# Side-chain substitutions in a minibinder against a bacterial DUF5615 domain-containing protein

The target was a DUF5615 domain-containing protein from Bacteria.

Target sequence: MRFLANENVPAAVVDRLRELGHDVAWIRVENPGWPDRKILQRAVTEDRILITFDKDFGALAFHAGLPASSGIILLRLNASSPEELATRVAAALESSITWAGCFAVVEDDRIRVRPLPGPRA

Starting minibinder sequence: QSPPPPIIPIMAGKPSDGDTTYRIYPVPIRAEIKGKMVPARLFVVLDEGATVKEIKELLKKIEKFMKLNPDNKRLKKVYEIVKEELKKKEAQQ

Co-folded model of the target and the binder:
């Protein structure tokens, strides 16, 4: 899959997903300090699922009406280390869950998935 | 350093187009891959909308891993959790 990792996503997560064969772009390296609206626009333009800890991307997609057609994964995990976090994220992404086009909240004991609003029209 | 153990997802339910909640039970196990018993991570995924039939199929898959992991307390606990969910679904019929 193709991902855009937000700035605060740890290196352990990005590295693990790349080791599994995913195409991961990382805001910390490529677009440091970008505002949330530009990050989301890049995710949609490049067809990358956004991985973030920042719940404000949900507000941008659902309440402000910004395009988010690629999908958003909000991490709400209480991992004891960056390596454990990477393991949990990798395991979630290897599941048969539909991530593209969805707003997904990954929690310690559940994943909640909600389709994002479709494109205009 | 060794590559991370392979991830084995098993799931009750189907990919969904609507709002869906998945309960997640990760379990470190040993699994047979290409004829070898290796460390792996079993990722038990239960769609809250899964049917009784789908949950029973998941239980059968967990049982196969339990045969290979007879002393795995976490796996036994997850099996019992999924059985309790089956009971709840059957009671709602």
């Amino acid at each position: 899959m193709r991902f855009l990792a937000n700035e605060n996503v740890p290196a352990a997560v990005v590295d693990r997903l790349r080791e599994l064969g995913h195409d991961v772009a990382w805001i910390r390296v490529e677009n440091p300090g970008w505002p949330d609206r530009k990050i989301l626009q890049r995710a949609v333009t490049e067809d990358r699922i956004l991985i973030t800890f920042d719940k404000d991307f949900g507000a941008l997609a659902f309440h402000a009406g910004l395009p988010a057609s690629s999908g958003i994964i909000l991490l709400r995990l209480n991992a004891s280390s960056p390596e454990e976090l990477a393991t949990r994220v990798a395991a979630a992404l290897e599941s048969s869950i539909t991530w593209a086009g969805c707003f997904a909240v990954v929690e310690d004991d559940r994943i909640r998935v909600r389709p994002l609003p479709g494109p205009r029209a | 350093q060794s590559p991370p153990p392979p991830i084995i997802p098993i799931m009750a339910g189907k990919p969904s187009d609507g709002d869906t909640t998945y309960r997640i039970y990760p379990v470190p196990i040993r699994a047979e891959i290409k004829g070898k018993m290796v460390p792996a991570r079993l990722f038990v995924v239960l769609d809250e909308g899964a049917t009784v039939k789908e949950i029973k199929e998941l239980l059968k898959k967990i049982e196969k891993f339990m045969k290979l992991n007879p002393d795995n307390k976490r796996l036994k606990k997850v099996y019992e959790i999924v059985k309790e969910e089956l009971k709840k679904k059957e009671a709602q019929q």

All structures and effects on binding described here were computed predictions, not laboratory measurements.

## The second strand and the helix-facing side chains

The first variant carried R23->P in the binder's second strand, where the arginine had only grazed target D109 and R110. It was predicted to bind far worse than the starting design, which remained the working design. The variant could not be placed reliably on the target. Proline lacks an amide hydrogen and restricts the backbone, so it may have distorted the strand between binder Y22 and I24, which formed backbone hydrogen bonds with target I111 and D109, respectively.

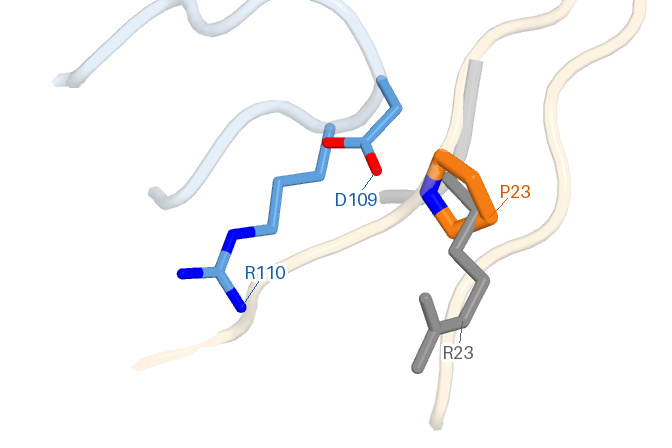
R23->P overlaid on the earlier pose, with the old side chain in gray, the new one in orange and target D109 and R110 in blue. Only one of the repeated predictions is pictured each time, with dashes for its possible hydrogen bonds; a bond that most other predictions lack is treated as absent in the text.

I7->P/R41->E altered a first-strand isoleucine resting on target A90 and A91 and a third-strand arginine lying against T87 of the same target helix. Predicted binding was essentially unchanged, and the pair was not kept. P7 still met target A91, while E41 had no lasting partner. New contacts from binder P9, M11 and I24 to target S95, I97 and D109, respectively, may have offset the losses.

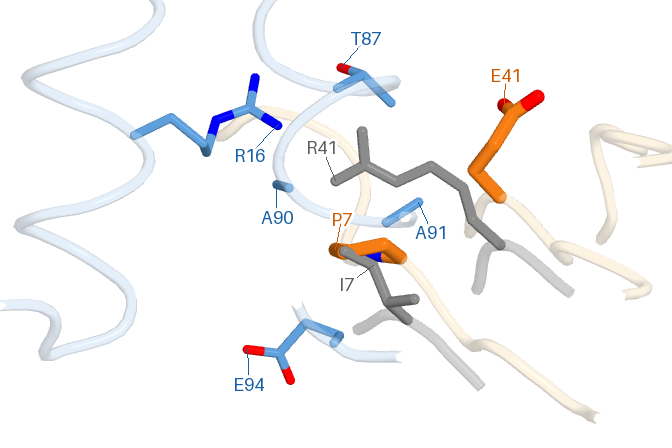
I7->P/R41->E beside target T87, A90 and A91.

I24->E replaced a second-strand residue that, besides its backbone bond to target D109, packed against target R110 and I111. Predicted affinity was much lower, and the isoleucine stayed. No dependable binding mode emerged. Although target R110 offered a positive charge nearby, glutamate was probably a poor substitute for a branched hydrocarbon in this packing.

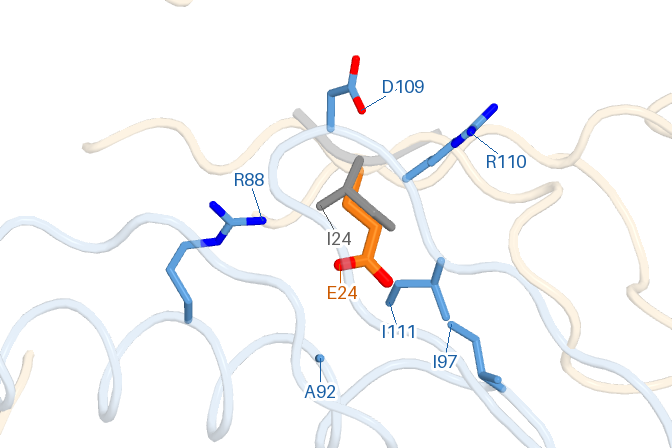
I24->E superimposed on the earlier pose, near target D109, R110 and I111.

## The first strand and the target helix

In I7->M/G18->E, the isoleucine over target A90 and A91 was changed together with a loop glycine lightly touching target V113 and P115. This variant scored above the starting design and became the working design. M7 lay against target T87 and A91, E18 remained peripheral, and binder M11, Y22 and I24 gained packing with target I97, I111 and D109, respectively. The flexible methionine may have eased the fit, or the glutamate may have suited an arginine-rich stretch of the target, but their contributions could not be separated.

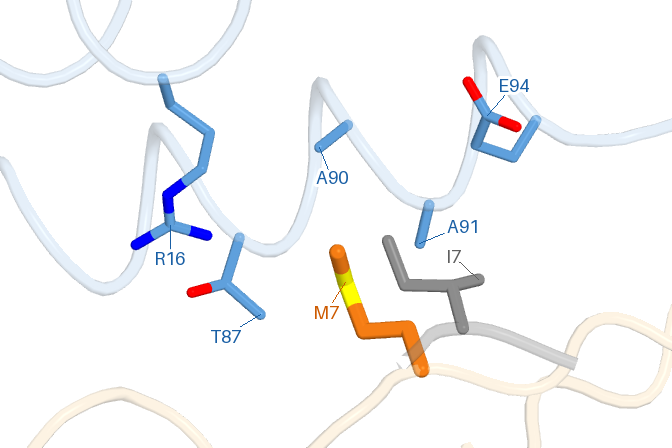
I7->M with target T87, A90, A91 and E94.

P9->I/I29->V exchanged a first-strand proline that contacted target E94 and a second-strand isoleucine with no persistent target contact. The pair was predicted to be strongly deleterious and was discarded. The modelled complex was too uncertain to reveal a cause or implicate either substitution.

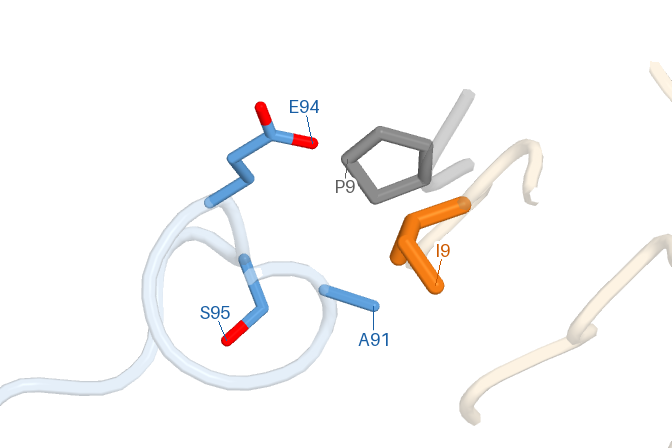
P9->I near target A91, E94 and S95.

M7->I/P9->I again replaced the proline at target E94, this time while reverting the methionine that lay on target T87 and A91. Predicted binding was improved, and both substitutions were carried forward. I7 contacted target T87, R88 and A91, and I9 reached target A91 and S95. Binder P15 gained target T98, although binder M11, Y22 and F43 lost some packing. Isoleucine favors strands and plausibly covered the small target A91 well. Since I9 was acceptable here, the preceding result probably reflected V29 or a poor combination of I9 with M7.

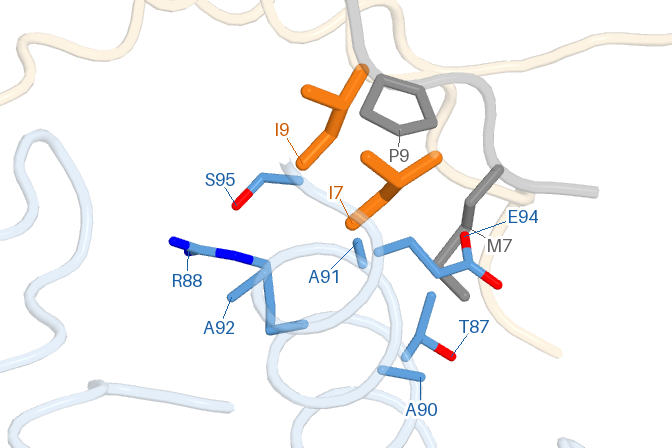
M7->I/P9->I against target T87, R88, A91 and S95.

## The connecting loop and its flanking strands

M11->V/D17->Y removed a first-strand methionine lying on target I97 and a loop aspartate at the fringe of target P115. The variant scored far below the working design and was set aside. It had no well-defined position on the target. Valine may have been too short to reach the target loop, or tyrosine may have disturbed the binder's own loop.

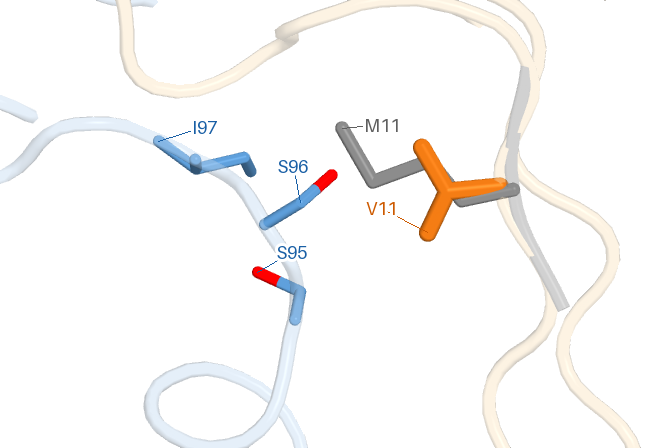
M11->V overlaid on the earlier pose, with target S95, S96 and I97.

D17->A changed only that aspartate, with its marginal contact to target P115. Predicted affinity was lower, so D17 was retained. Alanine brushed target P115 just as lightly, and the contacts did not explain the difference.

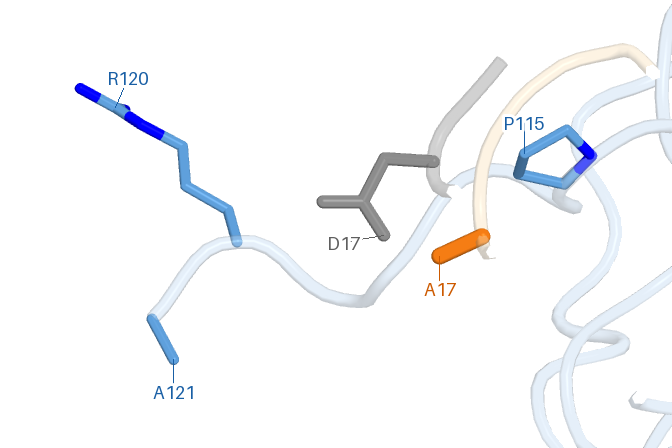
D17->A with target P115, R120 and A121.

D19->E/Y22->M involved a loop aspartate against target R114 and the second-strand tyrosine, which covered target I97 and V113 while its backbone bonded to target I111. Predicted binding was greatly reduced, and neither substitution was adopted. No trustworthy pose was obtained. Because glutamate preserved the charge at position 19, loss of the aromatic ring from a hydrophobic patch seemed the likelier cause, although it was not tested alone.

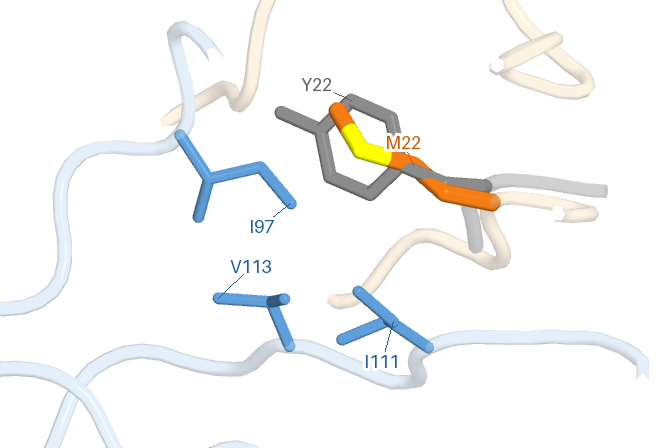
Y22->M beside target I97, I111 and V113.

T20->Y/R23->I/I24->A fell entirely within the second strand. T20 had shared a backbone hydrogen bond with target V113, R23 had skimmed target D109, and I24 had bonded to target D109 and packed along D109 to I111. The variant was predicted to bind much worse and was dropped. Its placement was unresolved. Alanine presumably gave up the packing of I24, in keeping with the glutamate result, but the other substitutions could also have contributed.

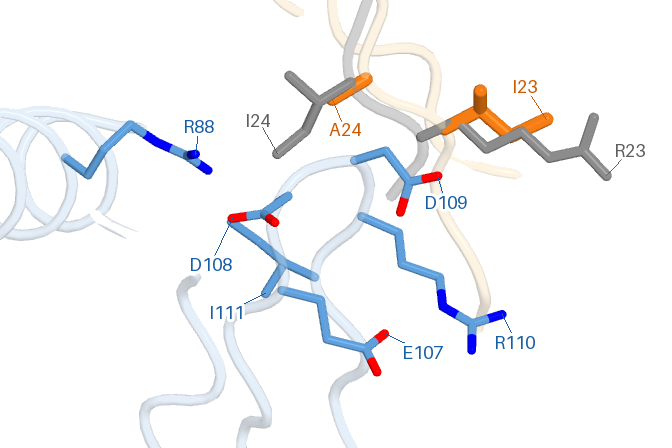
R23->I/I24->A superimposed on the earlier pose, near target D109, R110 and I111.

D17->W/T20->N replaced the aspartate near target P115 and the threonine paired with target V113. Predicted affinity was far lower, leaving the working design as it was. No bound arrangement could be assigned with confidence. Asparagine favors strands less than threonine does and may have loosened the backbone pairing, though the bulky tryptophan was also a possible cause.

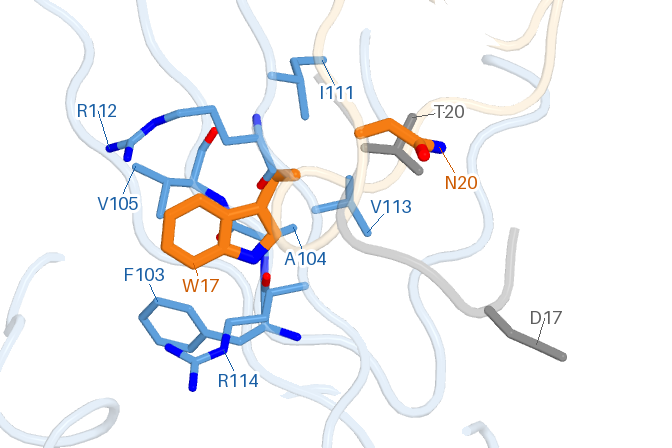
D17->W/T20->N overlaid on the earlier pose, with target R112, V113 and R114.

## The target's serine loop and the interface rim

M11->E put a carboxylate in place of the first-strand methionine that rested on target I97. The substitution was predicted to be beneficial and entered the working design. E11 lay against target S95 and S96 and formed hydrogen bonds with both the backbone and the side chain of S96. Elsewhere, binder P4 moved from target E83 and E84 to R16, binder I9 and F43 gained target E94 and A91, respectively, and binder I7 lost target R88. The target's serine loop apparently suited a good hydrogen-bond acceptor better than a nonpolar chain.

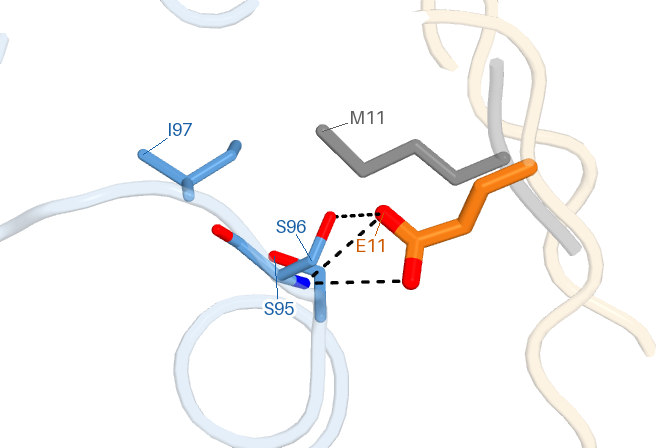
M11->E beside target S95, S96 and I97.

E11->N/D19->S/I24->V shortened the glutamate bonded to target S96, the aspartate on target R114 and the isoleucine along target D109 to I111. It scored below the working design and was not pursued. N11 made no hydrogen bonds to target S96, and S19 had only glancing contacts. V24 kept the backbone bond to target D109 but packed only against R110 and I111. The shorter reach of asparagine was a plausible cause, perhaps compounded by thinner packing at position 24.

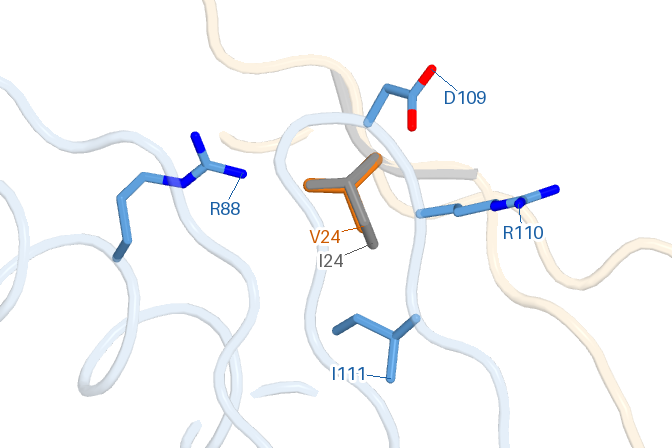
I24->V with target D109, R110 and I111.

D17->S/D19->S/D47->S neutralized the loop aspartates near target P115 and R114, along with a third-strand aspartate that had no stable target contact. Predicted affinity was higher, and this variant became the working design. S17 and S19 only brushed the target, and S47 had no consistent partner, so the contacts offered no explanation. The result did suggest that S19 had not been the main liability in the previous variant.

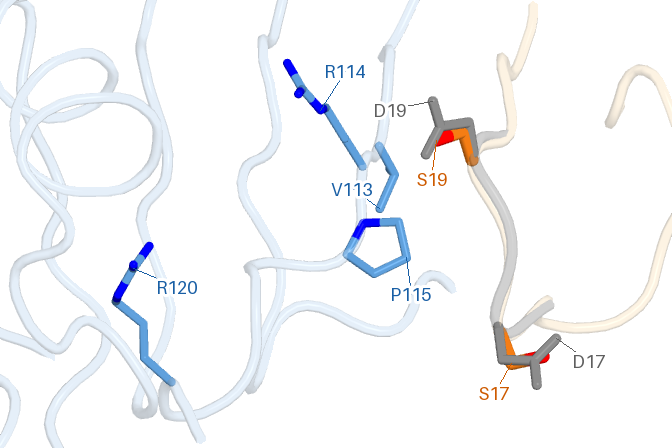
D17->S/D19->S near target V113, R114 and P115.

## The paired strands and neighboring positions

R23->N/I24->V changed the arginine loosely adjoining target D109 and R110 and the isoleucine that bonded to target D109 and lay along D109 to I111. The combination was predicted to be highly deleterious and was rejected. The binder adopted a different pose, with N23 hydrogen-bonded to target R112 and V24 resting on target I97 and pairing with the backbone of I111. These last partners had belonged to binder Y22, suggesting that the strand had slipped into a less favorable register.

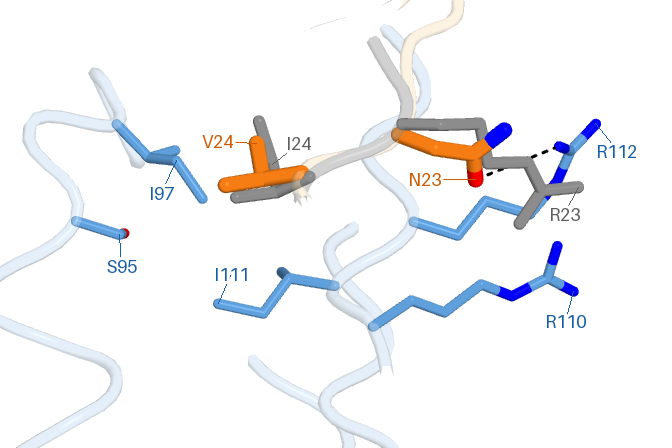
R23->N/I24->V with the earlier binder overlaid on the variant's pose, near target I97, I111 and R112.

R23->N/K36->R/R41->M combined the same change beside target D109 and R110 with two in the third strand. K36 had no regular target contact, whereas R41 formed a salt bridge with target E84 and leaned on T87. The variant scored far below the working design and was not kept. N23 bonded to target R110, and neither R36 nor M41 engaged the target steadily. The binder shifted, its I7 leaving target T87 and A90 for E94 and its Y22 pairing with target V113. Loss of the salt bridge may have mattered, but R41 had been replaced without net cost in an earlier background, and both N23 variants moved, which pointed tentatively to position 23.

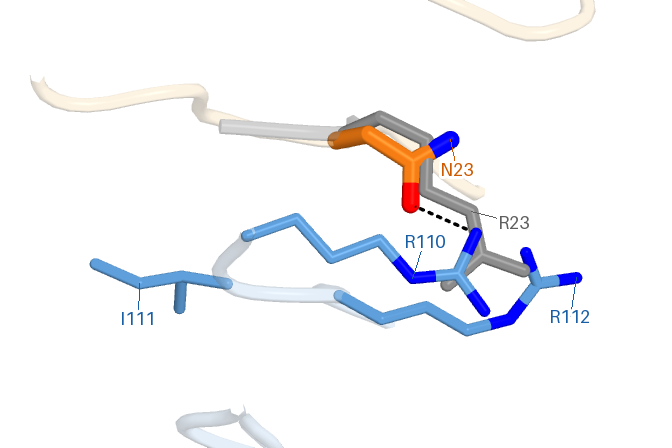
R23->N with the earlier binder overlaid on the variant's pose, beside target R110, I111 and R112.

G13->D/E18->R altered two loop residues in faint contact with the target, the glycine at S96 and the glutamate at V113 and P115. Predicted binding was sharply reduced, and both substitutions were discarded. The new side chains remained peripheral, and binder P15 lost its contact with target S96, changes that hardly accounted for so large an effect. The loop may have needed the flexibility of glycine, or R18 may have been repelled by the target's arginines.

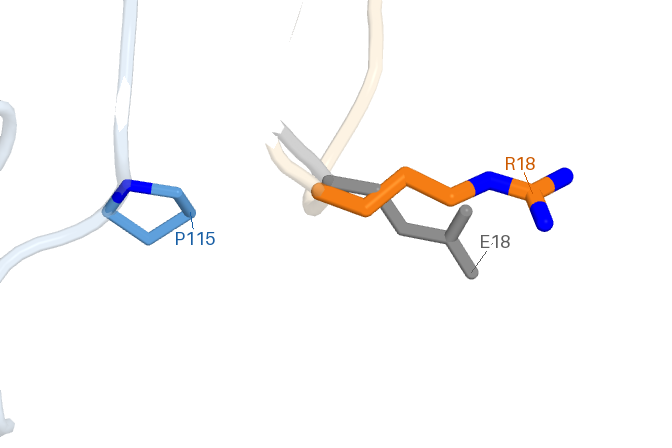
E18->R beside target P115.

## The interface as a whole

The best design was the one produced by D17->S/D19->S/D47->S. It differed from the start by P9->I/M11->E/D17->S/G18->E/D19->S/D47->S, had a confidently modelled interface and was predicted to bind far better than the starting design.

Final sequence: QSPPPPIIIIEAGKPSSESTTYRIYPVPIRAEIKGKMVPARLFVVLSEGATVKEIKELLKKIEKFMKLNPDNKRLKKVYEIVKEELKKKEAQQ

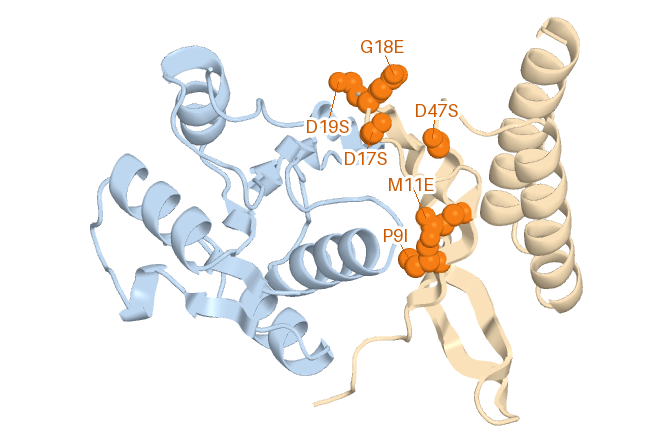
The final complex, with the target in pale blue, the binder in pale orange and side chains that differ from the start as orange spheres.

The predictions favored a binder strand whose positions 20, 22 and 24 paired with the backbone of target V113, I111 and D109. The preferred residues were threonine at 20, an aromatic tyrosine at 22 over target I97 and V113, arginine at 23 despite its sparse contacts, and isoleucine at 24. Against the target helix, they favored hydrophobic I7, I9 and F43 around target A91, with binder R41 reaching target E84, although position 7 tolerated some variation. The clearest individual gain came from glutamate at 11, which was long enough to hydrogen-bond with target S96.

In the binder loop, the favored combination was G13, S17, E18 and S19, though none was evaluated in isolation, and variants with alanine or an aromatic residue at 17 were predicted to bind worse. Above all, the predictions argued against disturbing the paired strand: every variant that altered position 20, 22, 23 or 24 had lower predicted affinity, and proline at 23 or glutamate at 24 was sufficient alone for a large loss.